Q: What surface does the binder cover on this target, prephenate dehydrogenase from Enterobacterales?

Target: MNQKVVINQLRKLLEHLTRQVKELGNPRLKTIGFERKLFKNHYSTLGDYLGECNDTLNTLELNSMNLPSTPWQLEHLLEQCQAIQKVIHTLPTKKKQAVTPQDELAGYERRLLQMVADLEHQVATATGFQQQQQLLSRLEMTQQRLERCQMAQKDYSWKKSVT

Starting binder: NLEEEFFRLFERAFRKVMNGDPDDDEFFDYLEREAKKYGLGELFKLIKILFRIFRLNHPDYDDDDFDDLFELFLEIFKVN

In silico complex, binder last:
């Protein structure tokens, strides 16, 4: 029963990857290859590789009705999905402006600052004890994430100058 | 209630992962060892897989994503 949650999330992941591949037009793969043991067959498109993934997932779901799946079977399918996602990121629609790691951290910092401001407002307007405690916990975590982000920006500058 | 005790340990430990160290393989190894003490080793393997799936779906992880992920962990702790 517990593996049903994991199977459902894998299905959502495969649906997400399928949508991404459709948006790219399911292009023919010329030079991209996966590790020999990761997939049963060699295909010319990511759509076909996702087809193998979906077949595996359906088999795992059917077998889970009688016997629990082993974690390694779920992990193998996840590795297949991960490999497909890496290939998707290499396909040619990814040439936005070059973004340095510092720019990514600055963008993340901006989002975290907004989240802190929103949570502070929600705490100030909360009327229930349980709601207020949940919001305070989220605020504390978000503030700690913000602190980590700010420290990473400083630490990144130091590491770049040392290495 | 052993599952509830492990869940409280897991929640506090998971907050530390989200707050700190991205290379925290030791941390997940520690949590796995603790889960085995509660007889929850197989359950924790599913939790690790779910976390990895969630990371693939949410490369720009944020606070709203944390709440969603935590709700999925709660579903795993339920026998459903």
């Amino acid at each position: 029963m517990n593996q049903k949650v994991v199977i459902n999330q894998l299905r959502k992941l495969l649906e997400h990857l399928t949508r991404q591949v459709k948006e790219l037009g399911n292009p023919r793969l010329k030079t991209i290859g996966f590790e020999r043991k990761l997939f049963k067959n060699h295909y010319s498109t990511l759509g076909d590789y996702l087809g193998e993934c979906n077949d595996t997932l359906n088999t795992l779901e059917l077998n889970s009705m009688n016997l629990p799946s082993t974690p390694w079977q779920l992990e193998h399918l996840l590795e297949q999905c991960q490999a497909i996602q890496k290939v998707i990121h290499t396909l040619p629609t990814k040439k936005k402006q070059a973004v340095t790691p510092q720019d990514e951290l600055a963008g993340y910092e901006r989002r975290l600052l907004q989240m802190v401001a929103d949570l502070e407002h929600q705490v100030a307007t909360a009327t229930g004890f349980q709601q207020q405690q949940q919001l305070l916990s989220r605020l504390e975590m978000t503030q700690q994430r913000l602190e980590r982000c700010q420290m990473a920006q400083k630490d990144y500058s130091w590491k770049k100058s040392v290495t | 209630n052993l599952e509830e005790e492990f869940f409280r340990l897991f929640e506090r430990a998971f907050r530390k992962v989200m707050n700190g160290d991205p290379d925290d393989d030791e941390f997940f190894d520690y949590l796995e060892r603790e889960a085995k003490k509660y007889g929850l080793g197989e359950l924790f393997k599913l939790i690790k897989i779910l976390f990895r799936i969630f990371r693939l779906n949410h490369p720009d992880y944020d606070d709203d994503d944390f709440d969603d992920l935590f709700e999925l962990f709660l579903e795993i702790f339920k026998v459903n």

A: A mostly helical patch, formed by the target's N-terminal stretch and the helix running from about Pro71 to Gln85. The binder's third and fourth helices lie against it. All structures and binding effects here are model predictions, not experimental findings.

Q: What is the expected outcome of leucine in place of the binder's Asn57?

A: Likely improved binding. Asparagine touches only the target's Leu13, while leucine also reaches Lys12 and His16, probably extending the nonpolar contact along that helix. This becomes the working design.

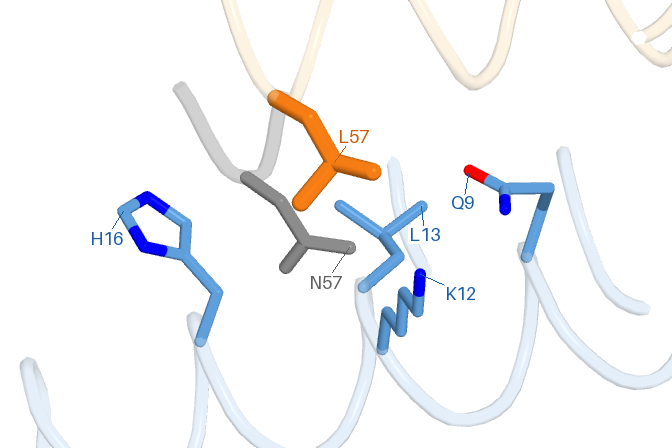
Leucine (orange) in place of Asn57 (gray), with the target's Gln9, Lys12, Leu13 and His16 (blue). Each close-up shows one of several predicted models, with close polar atoms joined by dashes; the text follows the consensus of the predictions, so the two can differ.

Q: With aspartate in place of Leu56, is binding more or less avid?

A: Far less, the prediction says. Leucine rests on the target's Leu13 and Gln82, whereas the variant has no reliable placement. Burying a charge there is plausibly costly. Leucine stays.

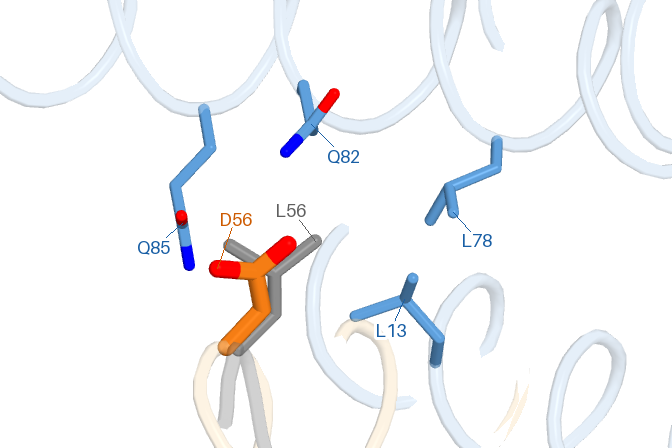
Aspartate in place of Leu56, overlaid on the earlier pose beside the target's Leu13, Leu78, Gln82 and Gln85.

Q: True or false: alanine in place of Leu50 weakens binding.

A: False; predicted binding barely shifts. Leucine lies against the target's Val5 and Gln9, and alanine only grazes Val6, so that bulk seems dispensable. The working design is unchanged.

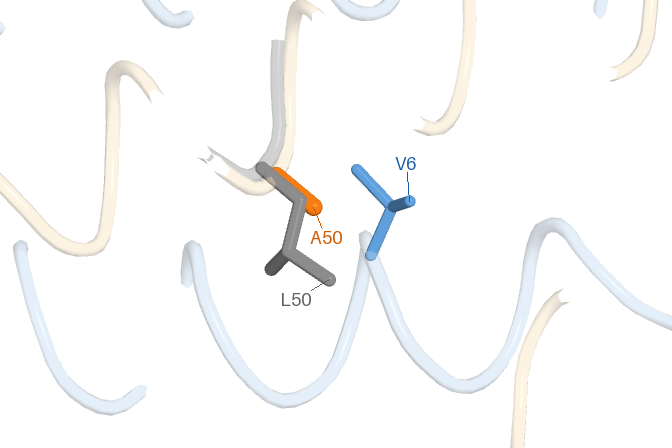
Alanine in place of Leu50, near the target's Val6.

Q: Would tyrosine in place of Arg52 give a stronger or weaker binder?

A: Neither, as modelled. Tyrosine keeps contact with the target's Leu78 but gives up a salt bridge to its Glu75 and a hydrogen bond to its Gln82, and the binder shifts. Those polar links appear inessential. Arginine remains.

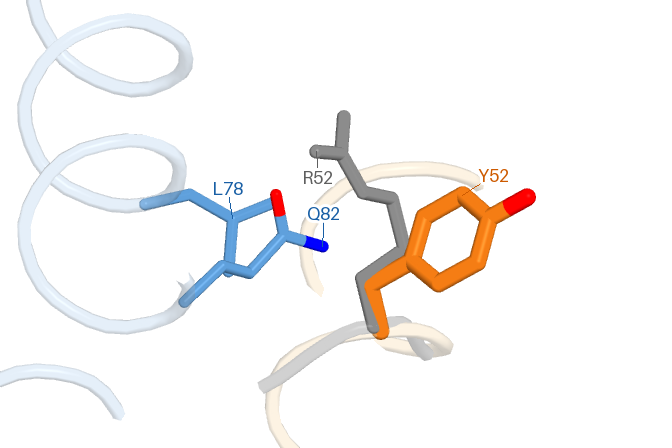
Tyrosine in place of Arg52, with the target's Leu78 and Gln82.

Q: Does arginine in place of Lys45 make a better binder?

A: No, it is predicted to be no different. Both touch the target's Pro71, and arginine adds a salt bridge to the target's Glu75 as the binder moves. Water may compete for that pairing. The substitution is dropped.

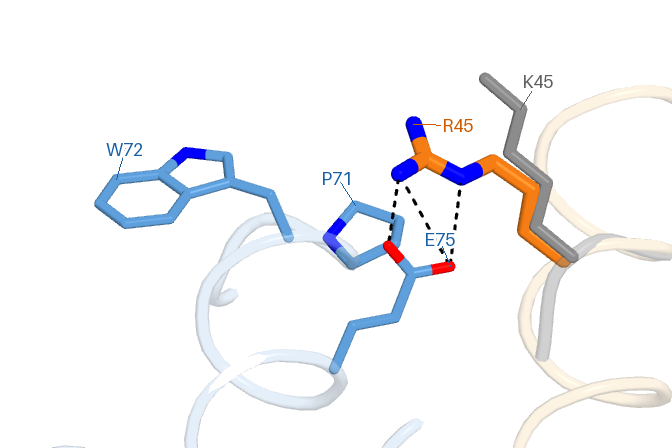
Arginine in place of Lys45, with the target's Pro71, Trp72 and Glu75.

Q: What is expected from histidine in place of the binder's Lys78?

A: Likely comparable binding. The binder shifts, but neither side chain at this loop position holds a lasting contact with the target. Lysine is retained.

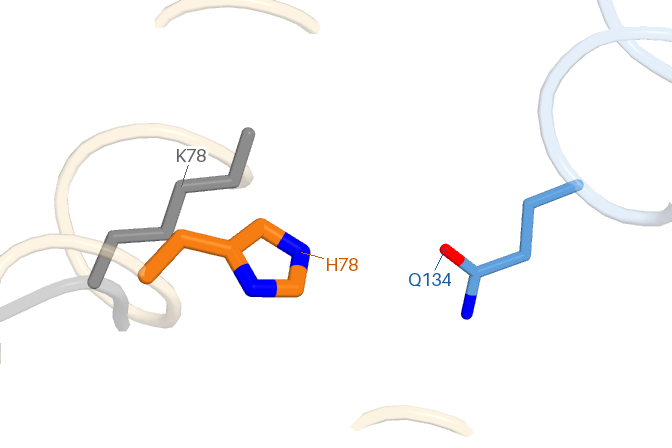
Histidine in place of Lys78, with the target's Gln134.

Q: The next step puts isoleucine in place of Glu42, valine in place of Arg55 and asparagine in place of the binder's Glu75. More or less avid?

A: Apparently neither, in the prediction. Isoleucine meets the target's Met1 and Trp72, where glutamate only brushed Pro71. Position 55 stays clear of the target, and position 75 still skims its Val5. The binder repositions without net benefit, so none is kept.

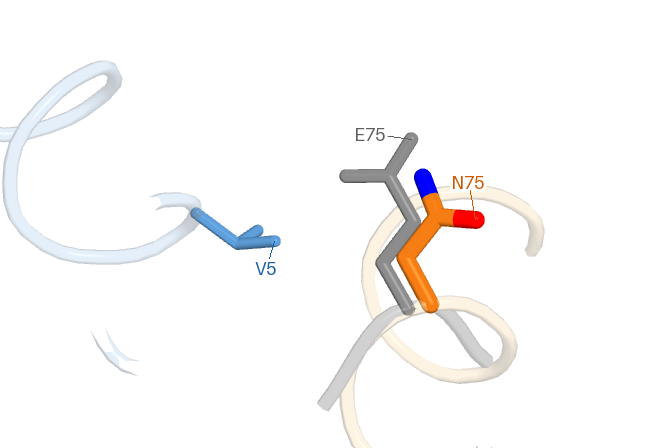
Asparagine in place of the binder's Glu75, near the target's Val5.

Q: True or false: leucine in place of Ile76 weakens binding.

A: False; predicted binding strengthens. Both touch the target's Val5, and leucine's backbone hydrogen-bonds to that of the target's Asn2. The binder shifts, bringing its Leu43 and Leu46 onto the target's Met1. Moving the side-chain branch away from the backbone may allow a closer fit. Leu76 joins the working design.

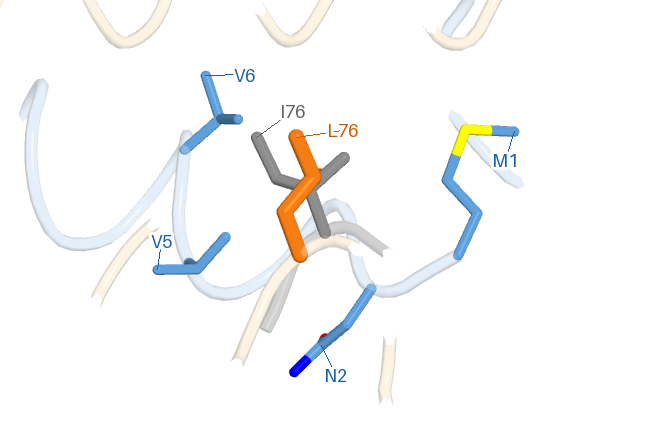
Leucine in place of Ile76, with the target's Met1, Asn2, Val5 and Val6.

Q: Would glutamate in place of Asp64 be stronger or weaker?

A: Neither; computed binding is comparable. This loop aspartate touches the target's Tyr108 and Arg111, while the longer glutamate just brushes Met115. These outlying contacts seem to matter little. Aspartate stays.

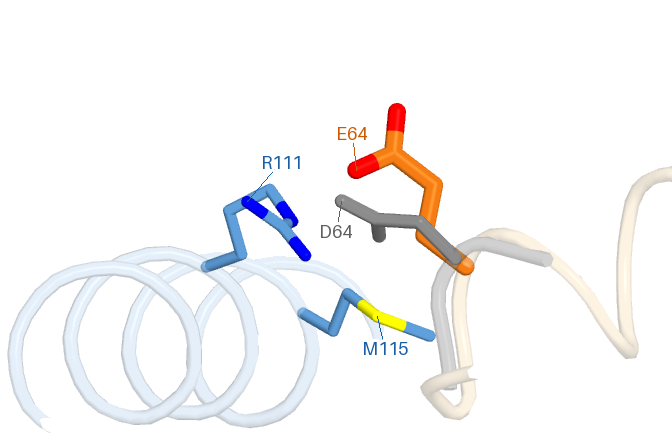
Glutamate in place of Asp64, with the target's Arg111 and Met115.

Q: Do isoleucine in place of Lys45, alanine in place of Ile49 and glutamate in place of Lys78 together make a better binder?

A: Yes, by prediction. Ile45 keeps the contact with the target's Pro71, and the small Ala49 trades the target's Pro71 and Glu75 for Leu74. Glu78 adds hydrogen bonds to the backbone of the target's Met1 and Asn2, which lysine only rested against; a carboxylate suits exposed backbone NH groups. The binder's Leu46 also gains the target's Leu67 and Pro68, though Arg52 loses its salt bridge. No substitution can take sole credit, and all three carry forward.

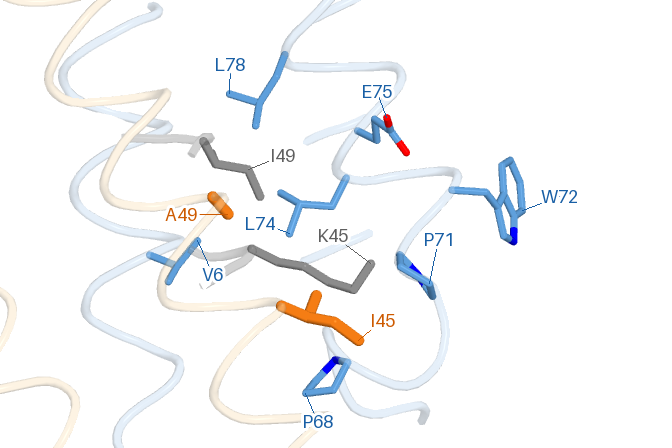
Isoleucine in place of Lys45 and alanine in place of Ile49, with target residues including Pro71, Leu74 and Glu75.

Q: What is the expected outcome of phenylalanine in place of Leu43?

A: Likely impaired binding. Both touch the target's Met1, which now also meets the binder's Leu76 and Phe77, while the binder's Glu42 leaves the target's Pro68. The ring may crowd this corner, though the contacts don't establish that. Leucine stays.

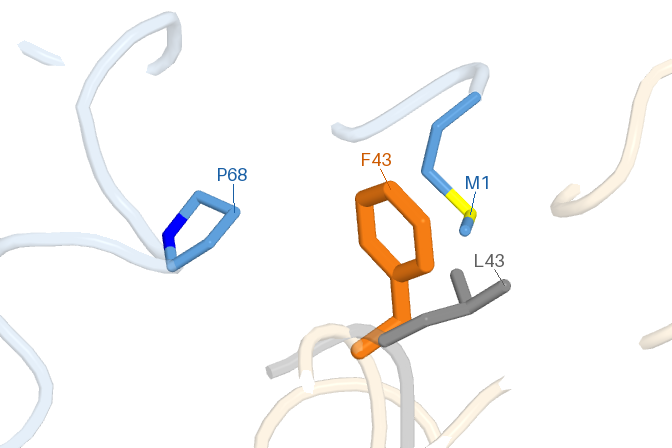
Phenylalanine in place of Leu43, with the target's Met1 and Pro68.

Q: With glutamate in place of Asp60, arginine in place of Asp67 and alanine in place of Asn80, is binding more or less avid?

A: Less, the prediction suggests. Positions 60 and 80 make no stable target contact before or after. Asp67 grazes the target's Arg145, and arginine grazes Met141 instead. Reversing the charge near a target arginine could hurt, but its effect isn't isolated. All three are discarded.

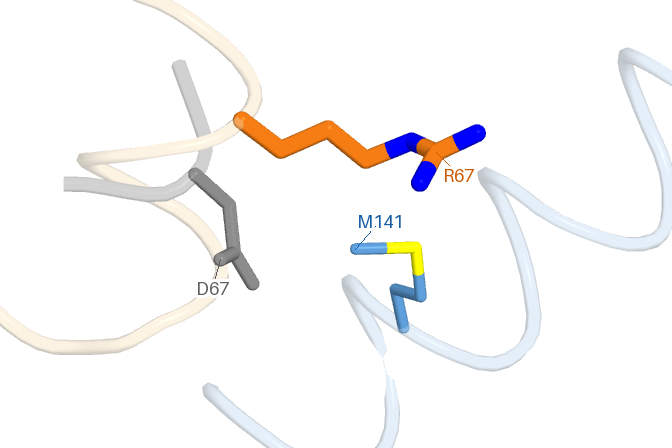
Arginine in place of Asp67, near the target's Met141.

Q: True or false: glycine in place of Glu42 weakens binding.

A: False; modelled binding hardly moves. Glutamate leans on the target's Pro68, and glycine only skims that residue and Met1, so the side chain apparently contributes little. Glutamate remains.

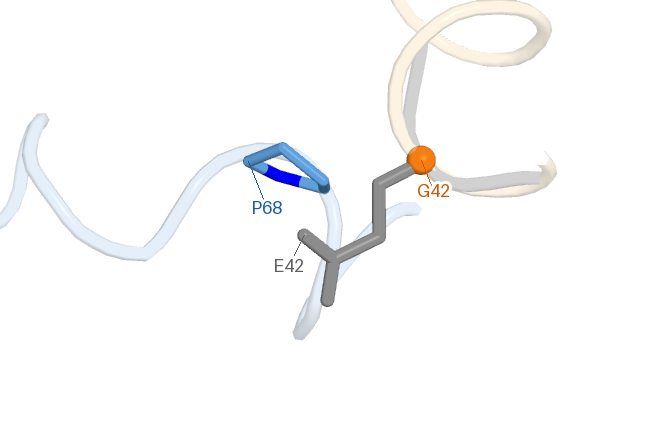
Glycine in place of Glu42, near the target's Pro68.

Q: Would lysine in place of Phe14 be stronger or weaker?

A: Much weaker, as predicted. Neither residue, on the binder's first helix, engages the target, yet the binder's Glu78 loses its hydrogen bonds to the target's Met1 and Asn2. Phenylalanine may support the binder's own core, which a charge would disturb. It stays.

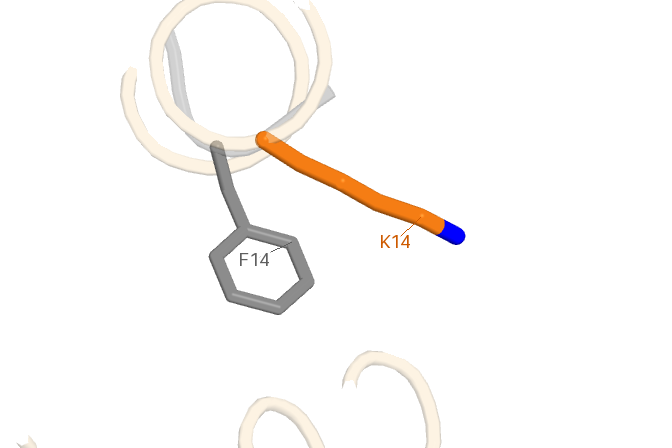
Lysine in place of Phe14, with no target residue close enough to draw.

Q: Does aspartate in place of the binder's Glu75 make a better binder?

A: No, it is expected to bind about the same. Glutamate lies on the target's Val5, while the shorter aspartate only brushes Asn2 and Val5, apparently at little cost. The working design keeps glutamate.

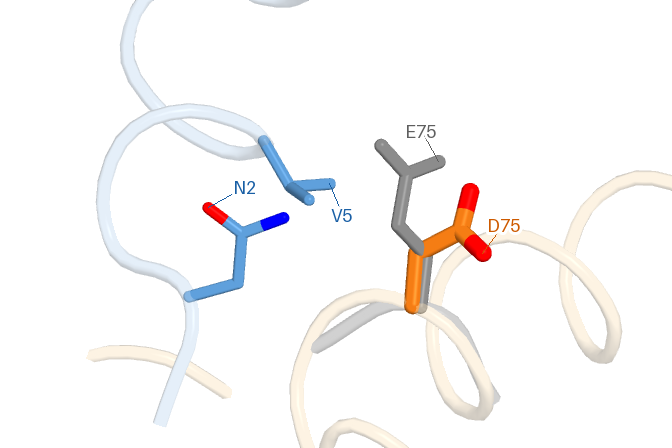
Aspartate in place of the binder's Glu75, with the target's Asn2 and Val5.

Q: What is expected from methionine in place of Phe14, valine in place of Ile45 and methionine in place of Leu76?

A: Likely impaired binding. Met14 stays off the target, and Val45 still touches its Pro71. Met76 keeps the backbone bond to the target's Asn2 and adds contact with its Met1 and Val5. These contacts don't explain the decline; poorer core packing at position 14 is one untested possibility. None is adopted.

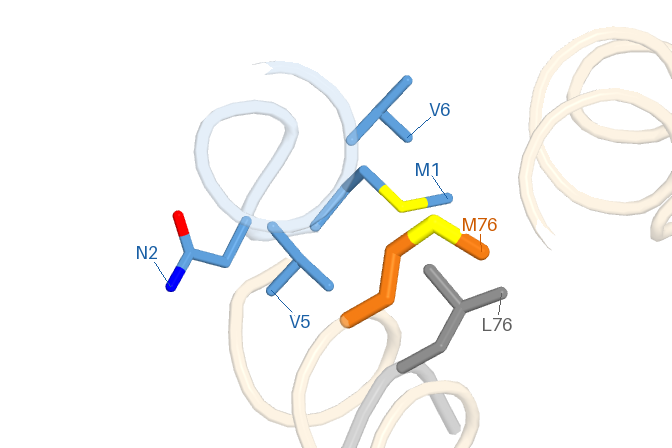
Methionine in place of Leu76, with the target's Met1, Asn2, Val5 and Val6.

Q: Which design is best overall?

A: The one carrying Ile45, Ala49, Leu57, Leu76 and Glu78. It is predicted to bind far better than the start, with a confidently modelled interface.

Final binder: NLEEEFFRLFERAFRKVMNGDPDDDEFFDYLEREAKKYGLGELFILIKALFRIFRLLHPDYDDDDFDDLFELFLELFEVN

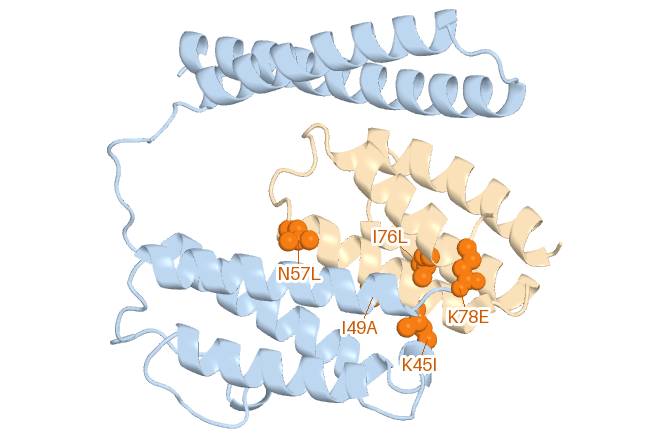
The final complex, with the target pale blue, the binder pale orange and the changed side chains as orange spheres.

Q: What does this target want from a binder?

A: The predictions favor a nonpolar face on the third helix. The binder's Ile53, Leu56 and Leu57 surround the target's Leu13, and its Leu43 and Leu46 cover the target's Met1, with Leu46 reaching on to Pro68. They favor leucine at binder position 76, beside the target's Asn2. As a set, they also favor isoleucine at 45, a small residue at 49 and an acid at 78 facing the target's N-terminal backbone.

Binder positions 42, 50, 52, 64 and 75 look tolerant of the changes tried, and an extra salt bridge to the target's Glu75 brings no predicted gain. The predictions disfavor aspartate at binder position 56, phenylalanine at 43, and lysine in place of Phe14, even though that residue sits away from the target.